Engineer: The target is the glutathione-dependent formaldehyde-activating enzyme from Sphingomonadales, possibly just one domain of it.

Target sequence: MTEGTDQPLKGHCLCGAVQITVTAFHKEIDICHCRMCQRWGGAFYAGLESDAFEIEGEDRISVYKSSDWAERAFCSKCGSNLWYKFLPTGNRTFLAGLFDVPEGMPIKHQIFVDEKPDWYDLAQESPMKTGPEIIAEAEAVGFTFD

Starting minibinder: GSLEEAEKLAREKAEQLYRLEKEVGYGSLPDFFFALIFDRMKKNPAFAKLSSKERVKIFRKAFAEAKKELQ

Modelled complex:
């Protein structure tokens, strides 16, 4: 996860009340096109995953529990989305747009492309997976949903 | 009982998910994917009877155990 991270990334919400410093992160952007992400941010969610970070302005952070397994955080002053948090592990995927992400950061995957509207595409080539393909991958390694 | 079944199932699912992550890579299975899988597991009666807080607690323990064993 932390490979090649020599310099922290600094980011902030639109109004500046929430400041986030990521000291170790996956050097890749994850893109989710699902309907929930569309409703949350207007299009896709561009995530930067990290478990090594510092936050200032926590009193300005509101959290919405979007499912039994997930929370979505946003700035209570300006409304900027901040992160998606997977509750069982505590892992956070920060909104990449909060940071000055270095040029050339690759898109690792685009997921739920079967839910993506037809009025946009991302210019960078990257692996794409539909919801059914993700489920099939899980089943291929023996995962069951019953 | 029912709690015992849920703990056993949670451990089995945590191991399955770690193997999937290992084969595909940690960063290729974003947390949204895991949330989808866990939402589907609520259809299992052993999990359906638990509160959201109980499900999270059981899986947190199961993930920690699977990580220690499968590293």
């Amino acid at each position: 996860m932390t490979e090649g991270t020599d310099q922290p990334l600094k980011g902030h919400c639109l109004c500046g009340a929430v400041q986030i410093t990521v000291t170790a992160f996956h050097k890749e952007i994850d893109i989710c096109h699902c309907r929930m992400c569309q409703r949350w941010g207007g299009a896709f969610y561009a995530g930067l995953e990290s478990d090594a970070f510092e936050i200032e302005g926590e009193d300005r952070i509101s959290v919405y529990k979007s499912s039994d397994w997930a929370e979505r955080a946003f700035c209570s002053k300006c409304g900027s989305n901040l992160w998606y948090k997977f509750l069982p592990t505590g892992n956070r995927t920060f909104l990449a747009g909060l940071f000055d992400v270095p040029e050339g950061m690759p898109i690792k995957h685009q997921i739920f492309v079967d839910e993506k509207p037809d009025w946009y595409d991302l210019a960078q080539e990257s692996p794409m997976k539909t919801g059914p393909e993700i489920i099939a991958e899980a089943e291929a390694v023996g995962f069951t949903f019953d | 009982g029912s709690l015992e079944e849920a703990e056993k199932l949670a451990r089995e699912k945590a191991e399955q998910l770690y193997r999937l992550e290992k084969e595909v890579g940690y960063g290729s299975l974003p947390d949204f994917f895991f949330a989808l899988i866990f939402d589907r597991m609520k259809k299992n009666p052993a999990f359906a009877k638990l509160s959201s807080k109980e499900r999270v607690k059981i899986f947190r323990k199961a993930f920690a155990e699977a990580k220690k064993e499968l590293q």

Analyst: Nothing here has been measured; the structures and all effects on binding are a model's predictions.

Engineer: What does p.Leu20Val do in the binder's first helix?

Analyst: Predicted binding is essentially unchanged. The shorter valine still lies against target Ala138 and Val141, so either aliphatic side chain seems adequate. The pose shifts, bringing binder Glu23 onto target Val141 but taking binder Phe38 off target Pro88. The starting binder remains the best design so far.

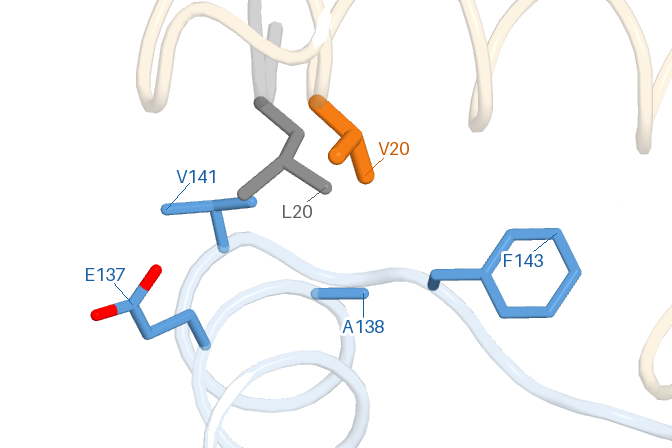
The p.Leu20Val site with target Glu137, Ala138, Val141 and Phe143, showing the old side chain in gray, the new one in orange and target residues in blue. In every panel, a dashed line is a polar contact in that particular model; the description keeps to bonds found in a majority of the models.

Engineer: And p.Arg60Gln, in the third helix?

Analyst: It scores about level with the start and is not kept. Like arginine, glutamine hydrogen-bonds to the backbone of target Leu87 and rests on Pro88, suggesting that the positive charge is dispensable.

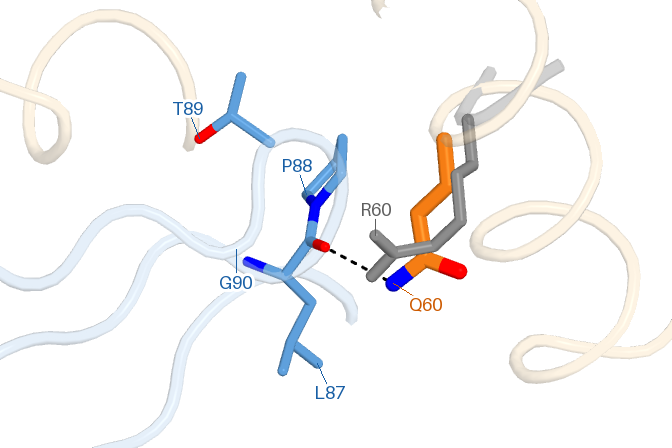
Close-up of p.Arg60Gln with target Leu87, Pro88, Thr89 and Gly90.

Engineer: How does p.Lys13Thr fare in the first helix?

Analyst: The modelled interaction gets weaker. Lysine lies along target Phe143 and hydrogen-bonds to both the backbone and side chain of Thr144. Threonine is probably too short to do the same, though the mutant cannot be placed reliably enough to tell.

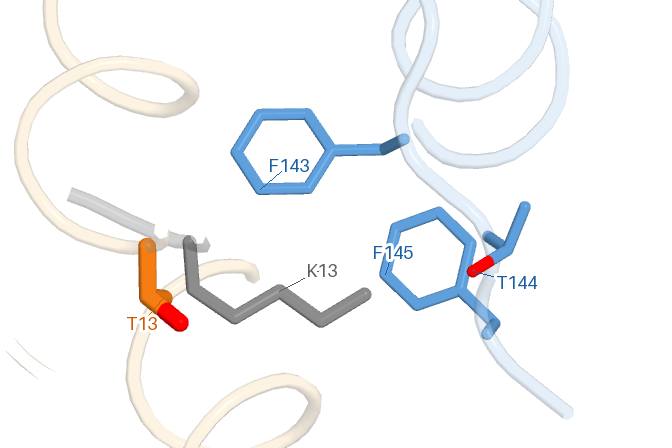
The p.Lys13Thr swap beside target Phe143, Thr144 and Phe145.

Engineer: What about p.Phe38Gly, in the second helix?

Analyst: Predicted binding is reduced, and the pose becomes uncertain. The binder's phenylalanine sits against a hydrophobic patch formed by target Trp69, Phe86 and Pro88. Glycine has no side chain to cover it and may also loosen the helix.

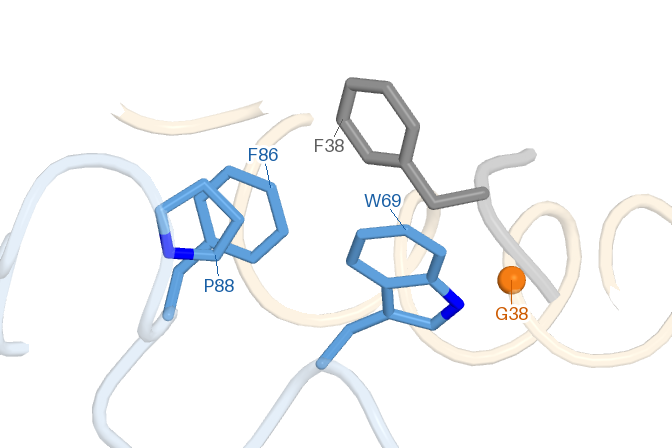
Position 38 in p.Phe38Gly, with target Trp69, Phe86 and Pro88.

Engineer: What comes of p.Tyr26Phe, in the loop after the first helix?

Analyst: Predicted binding stays about the same, so tyrosine remains. It has no consistent partner on the target, whereas the ring without its hydroxyl settles against target Glu137 and Ala138. Meanwhile binder Ser52 loses its hydrogen bond to target Asp68, which may offset the gain.

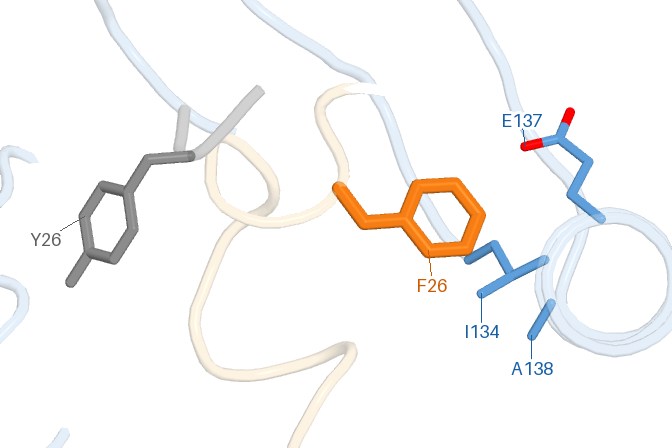
The p.Tyr26Phe swap near target Ile134, Glu137 and Ala138, with the old binder overlaid on the new pose.

Engineer: And p.Glu23Trp, in the first helix?

Analyst: This mutant scores below the best design so far. Glutamate only grazes target Val141, and the mutant yields no dependable pose, so contacts don't explain the drop. A bulky ring may simply be hard to accommodate at this edge.

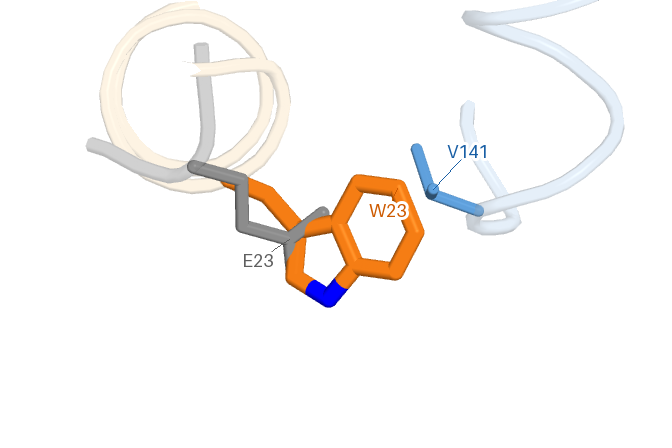
Close-up of p.Glu23Trp with target Val141.

Engineer: How does p.Phe33Pro do, early in the second helix?

Analyst: The modelled interaction is about as strong as before, and the swap is not adopted. Proline keeps phenylalanine's contact with target Ile134 and adds Ile111, while binder Tyr26 also reaches Ile134. Proline is often tolerated in a helix's first turn, and an aromatic ring appears unnecessary here.

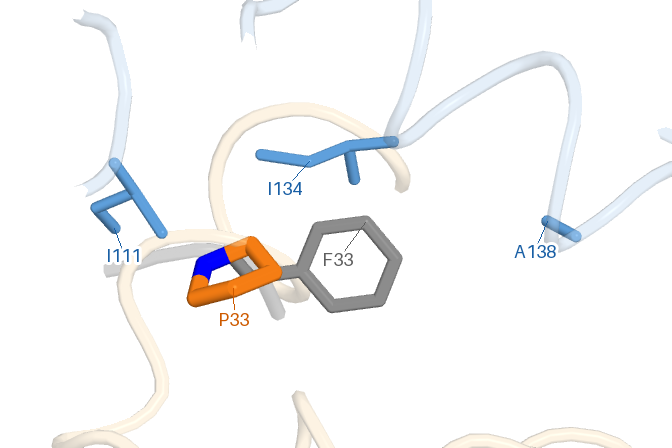
The p.Phe33Pro site with target Ile111, Ile134 and Ala138.

Engineer: What happens with p.Arg60Asp?

Analyst: The modelled interaction weakens, with no trustworthy pose. Arginine and glutamine can both donate a hydrogen bond to the backbone of target Leu87. Aspartate is shorter and normally only accepts such bonds, which plausibly accounts for the difference.

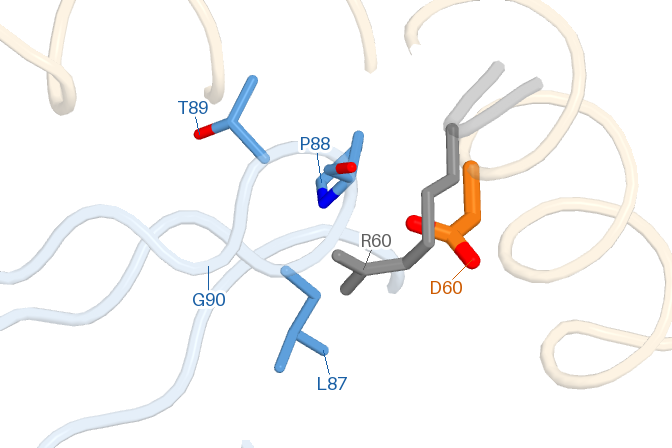
The p.Arg60Asp swap beside target Leu87, Pro88, Thr89 and Gly90.

Engineer: And p.Phe63Glu, further along the third helix?

Analyst: Predicted binding is sharply reduced. Phenylalanine rests on target Pro88 and Thr89. The mutant's position is unresolved, but a charged carboxylate is probably a poor substitute for a nonpolar ring against that loop.

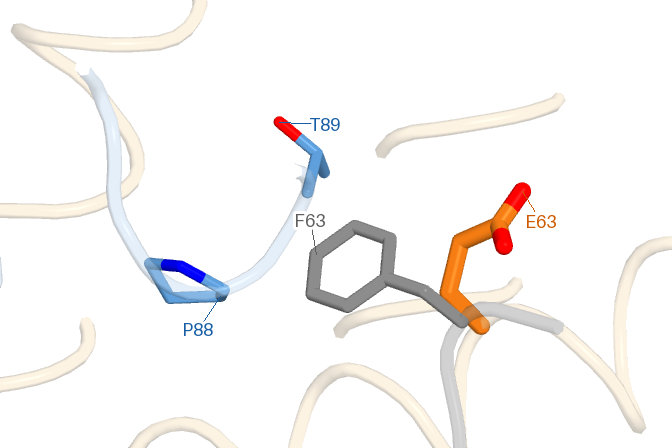
The p.Phe63Glu mutant overlaid on the earlier design's pose, with target Pro88 and Thr89.

Engineer: What does p.Val24Ser do, at the end of the first helix?

Analyst: Predicted binding is improved, making this the best design so far. Neither valine nor serine touches the target consistently, so the effect looks indirect, perhaps through the adjoining loop. Binder Ser28 gains a hydrogen bond to target His26, and binder Asp31 now meets target Glu49 and bonds to it through the backbone. Target Asp68 loses its salt bridge with binder Lys42 and its hydrogen bond with binder Ser52.

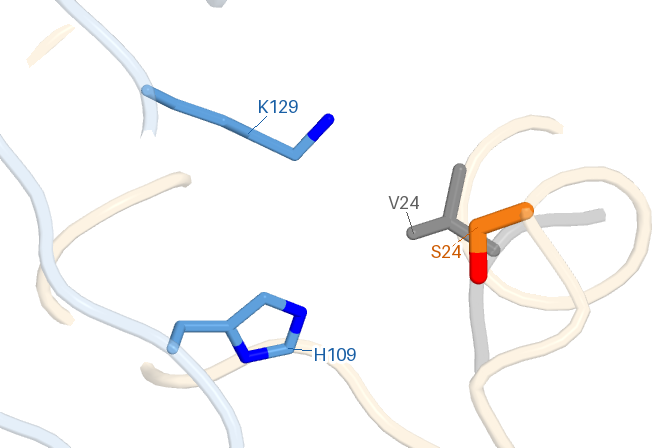
Close-up of p.Val24Ser with target His109 and Lys129.

Engineer: With Ser24 carried forward, how does p.Asp39Glu fare in the second helix?

Analyst: It scores below the best design so far. Aspartate only brushes target Ser67 and Trp69, while the longer glutamate presses against Trp69. Elsewhere, binder Ser28 loses a backbone hydrogen bond to target Lys108, and binder Asp31 no longer rests against target Glu49. The extra length may nudge the binder out of register.

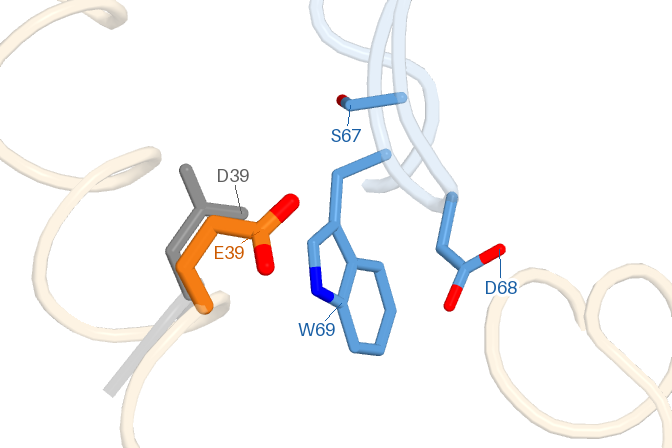
The p.Asp39Glu site with target Ser67, Asp68 and Trp69.

Engineer: What about p.Val56Phe, in the third helix?

Analyst: The modelled interaction gets much weaker. Valine fits against target Trp69 and Leu87. No convincing pose emerges for phenylalanine, so crowding is only an inference, but the space seems sized for a small hydrophobic side chain.

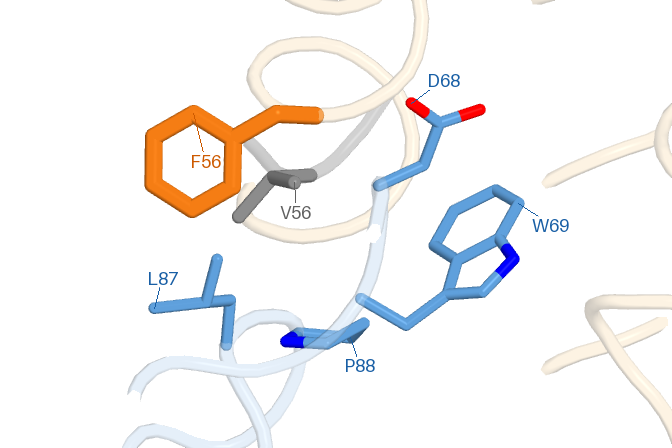
The p.Val56Phe swap among target Asp68, Trp69, Leu87 and Pro88.

Engineer: And p.Phe63Tyr?

Analyst: This mutant scores far below the best design so far, where phenylalanine touches target Phe86, Pro88 and Thr89. Tyrosine keeps only Thr89, and the pose shifts: binder Lys13 leaves target Phe143 and binder Leu20 leaves target Val141, although binder Gln16 gains hydrogen bonds to target Thr144. Together with the glutamate mutant, this suggests the site tolerates polar groups poorly.

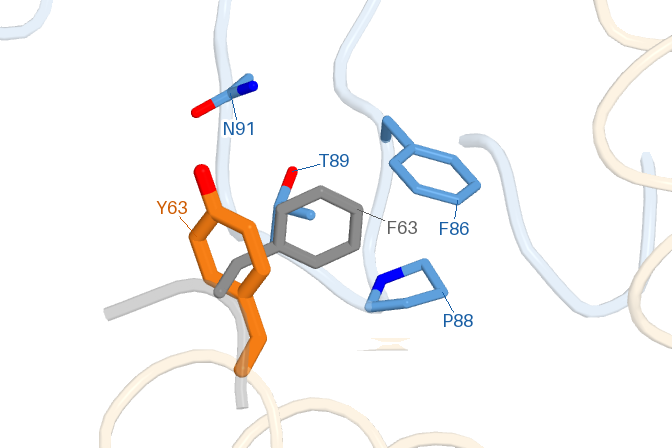
Close-up of p.Phe63Tyr with target Phe86, Pro88, Thr89 and Asn91.

Engineer: What is the effect of p.Leu36Ala, in the second helix?

Analyst: The modelled interaction gets much stronger, and this becomes the best design so far. Leucine touches target Phe112, Gly131, Ile134 and Ile135, while alanine keeps just Phe112 and Ile134. However, binder Phe38 now reaches target Phe143, and binder Met41 reaches target Trp69. The smaller side chain may let the helix seat better, outweighing the loss of binder Ser28's hydrogen bonds and binder Val56's contact with Trp69.

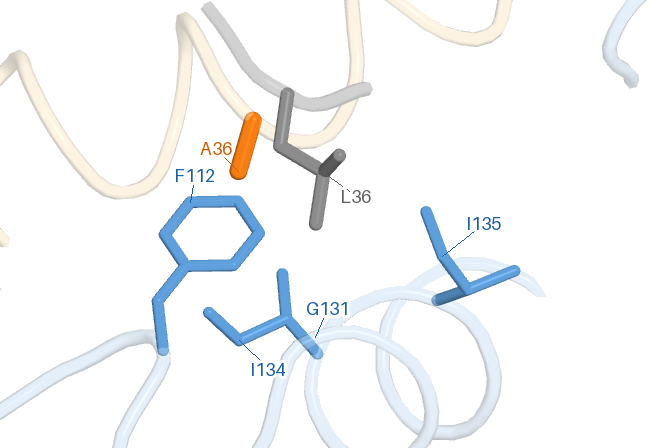
The p.Leu36Ala site with target Phe112, Gly131, Ile134 and Ile135.

Engineer: With Ser24 and Ala36 in place, how does p.Arg60Leu do?

Analyst: Predicted binding is greatly reduced. Arginine here lies over target Thr89 and Gly90 and hydrogen-bonds to the Leu87 backbone. Leucine touches Leu87 and Pro88 but cannot form that bond, and binder Phe38 also loses its backbone bond to target Trp69. New salt bridges, including binder Arg55 to target Asp68, evidently don't compensate. All the swaps at position 60 fit a preference for a long hydrogen-bond donor.

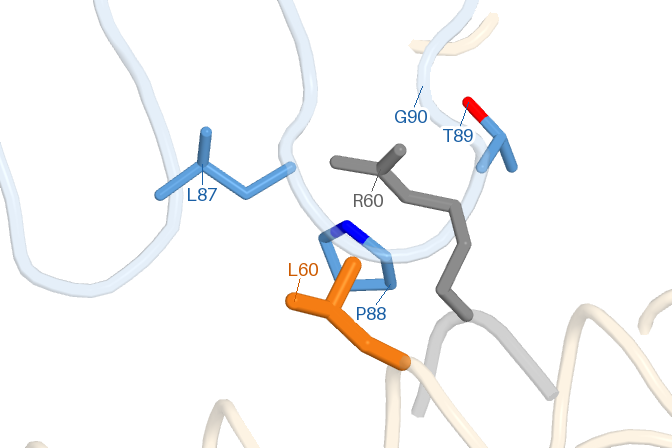
The p.Arg60Leu swap beside target Leu87, Pro88, Thr89 and Gly90.

Engineer: And p.Gln16Pro, in the first helix?

Analyst: Predicted binding is essentially unchanged, so glutamine stays. Proline gives up the hydrogen bond to the backbone of target Gly142 but touches that residue and still meets Phe143. Binder Lys13 gains a bond to the backbone of target Asp146, which may compensate. Proline usually strains the middle of a helix, yet no net penalty appears here.

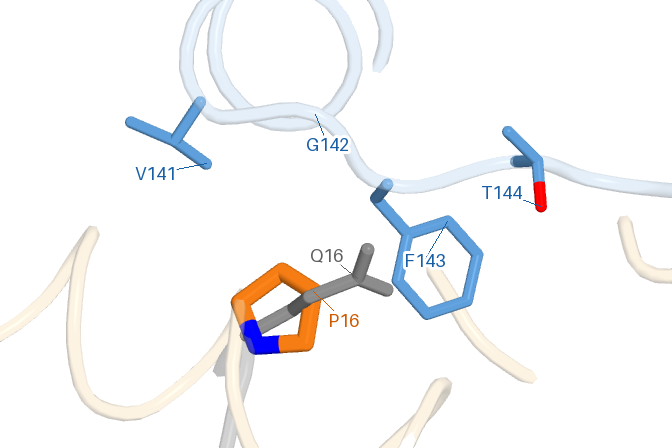
Close-up of p.Gln16Pro with target Val141, Gly142, Phe143 and Thr144.

Engineer: Which design is best overall?

Analyst: The one carrying p.Val24Ser + p.Leu36Ala. It scores far above the start, and its interface is predicted with confidence.

Final sequence: GSLEEAEKLAREKAEQLYRLEKESGYGSLPDFFFAAIFDRMKKNPAFAKLSSKERVKIFRKAFAEAKKELQ

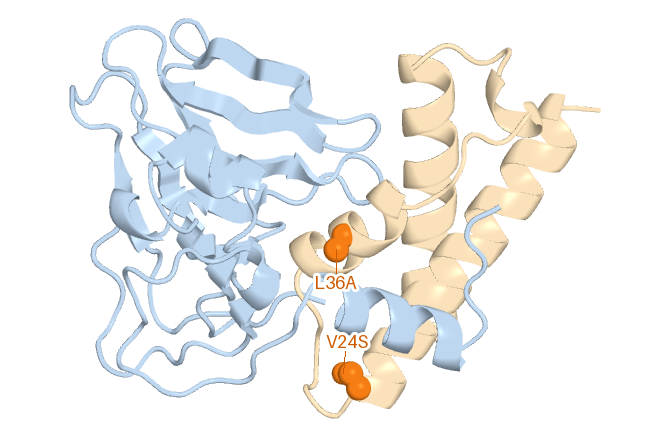
The whole final complex, with the target in pale blue, the binder in pale orange and the side chains changed by p.Val24Ser + p.Leu36Ala as orange spheres.

Engineer: So what does this target want from a binder?

Analyst: The predictions favor closely fitted hydrophobic cover for target Trp69 and the stretch from Phe86 to Thr89, supplied by phenylalanines at binder positions 38 and 63 and a compact valine at 56. They also favor long side chains that donate hydrogen bonds: binder Lys13 to target Thr144, and arginine or glutamine at binder position 60 to the target's Leu87 backbone. Binder Phe32 sits against target Tyr45, Tyr84 and Ile111, and binder Leu17, Ile37 and Met41 gather around target Phe143, though no swap probes their importance.

Smaller side chains are favored at binder positions 36, where alanine faces target Phe112 and Ile134, and 24, where serine seems to act indirectly. Binder positions 16, 20, 26 and 33 each accept the alternative tried. The predictions argue against extra bulk at binder positions 23, 39 and 56, glycine at 38, threonine at 13, aspartate or leucine at 60, and polar groups at 63, even a single hydroxyl.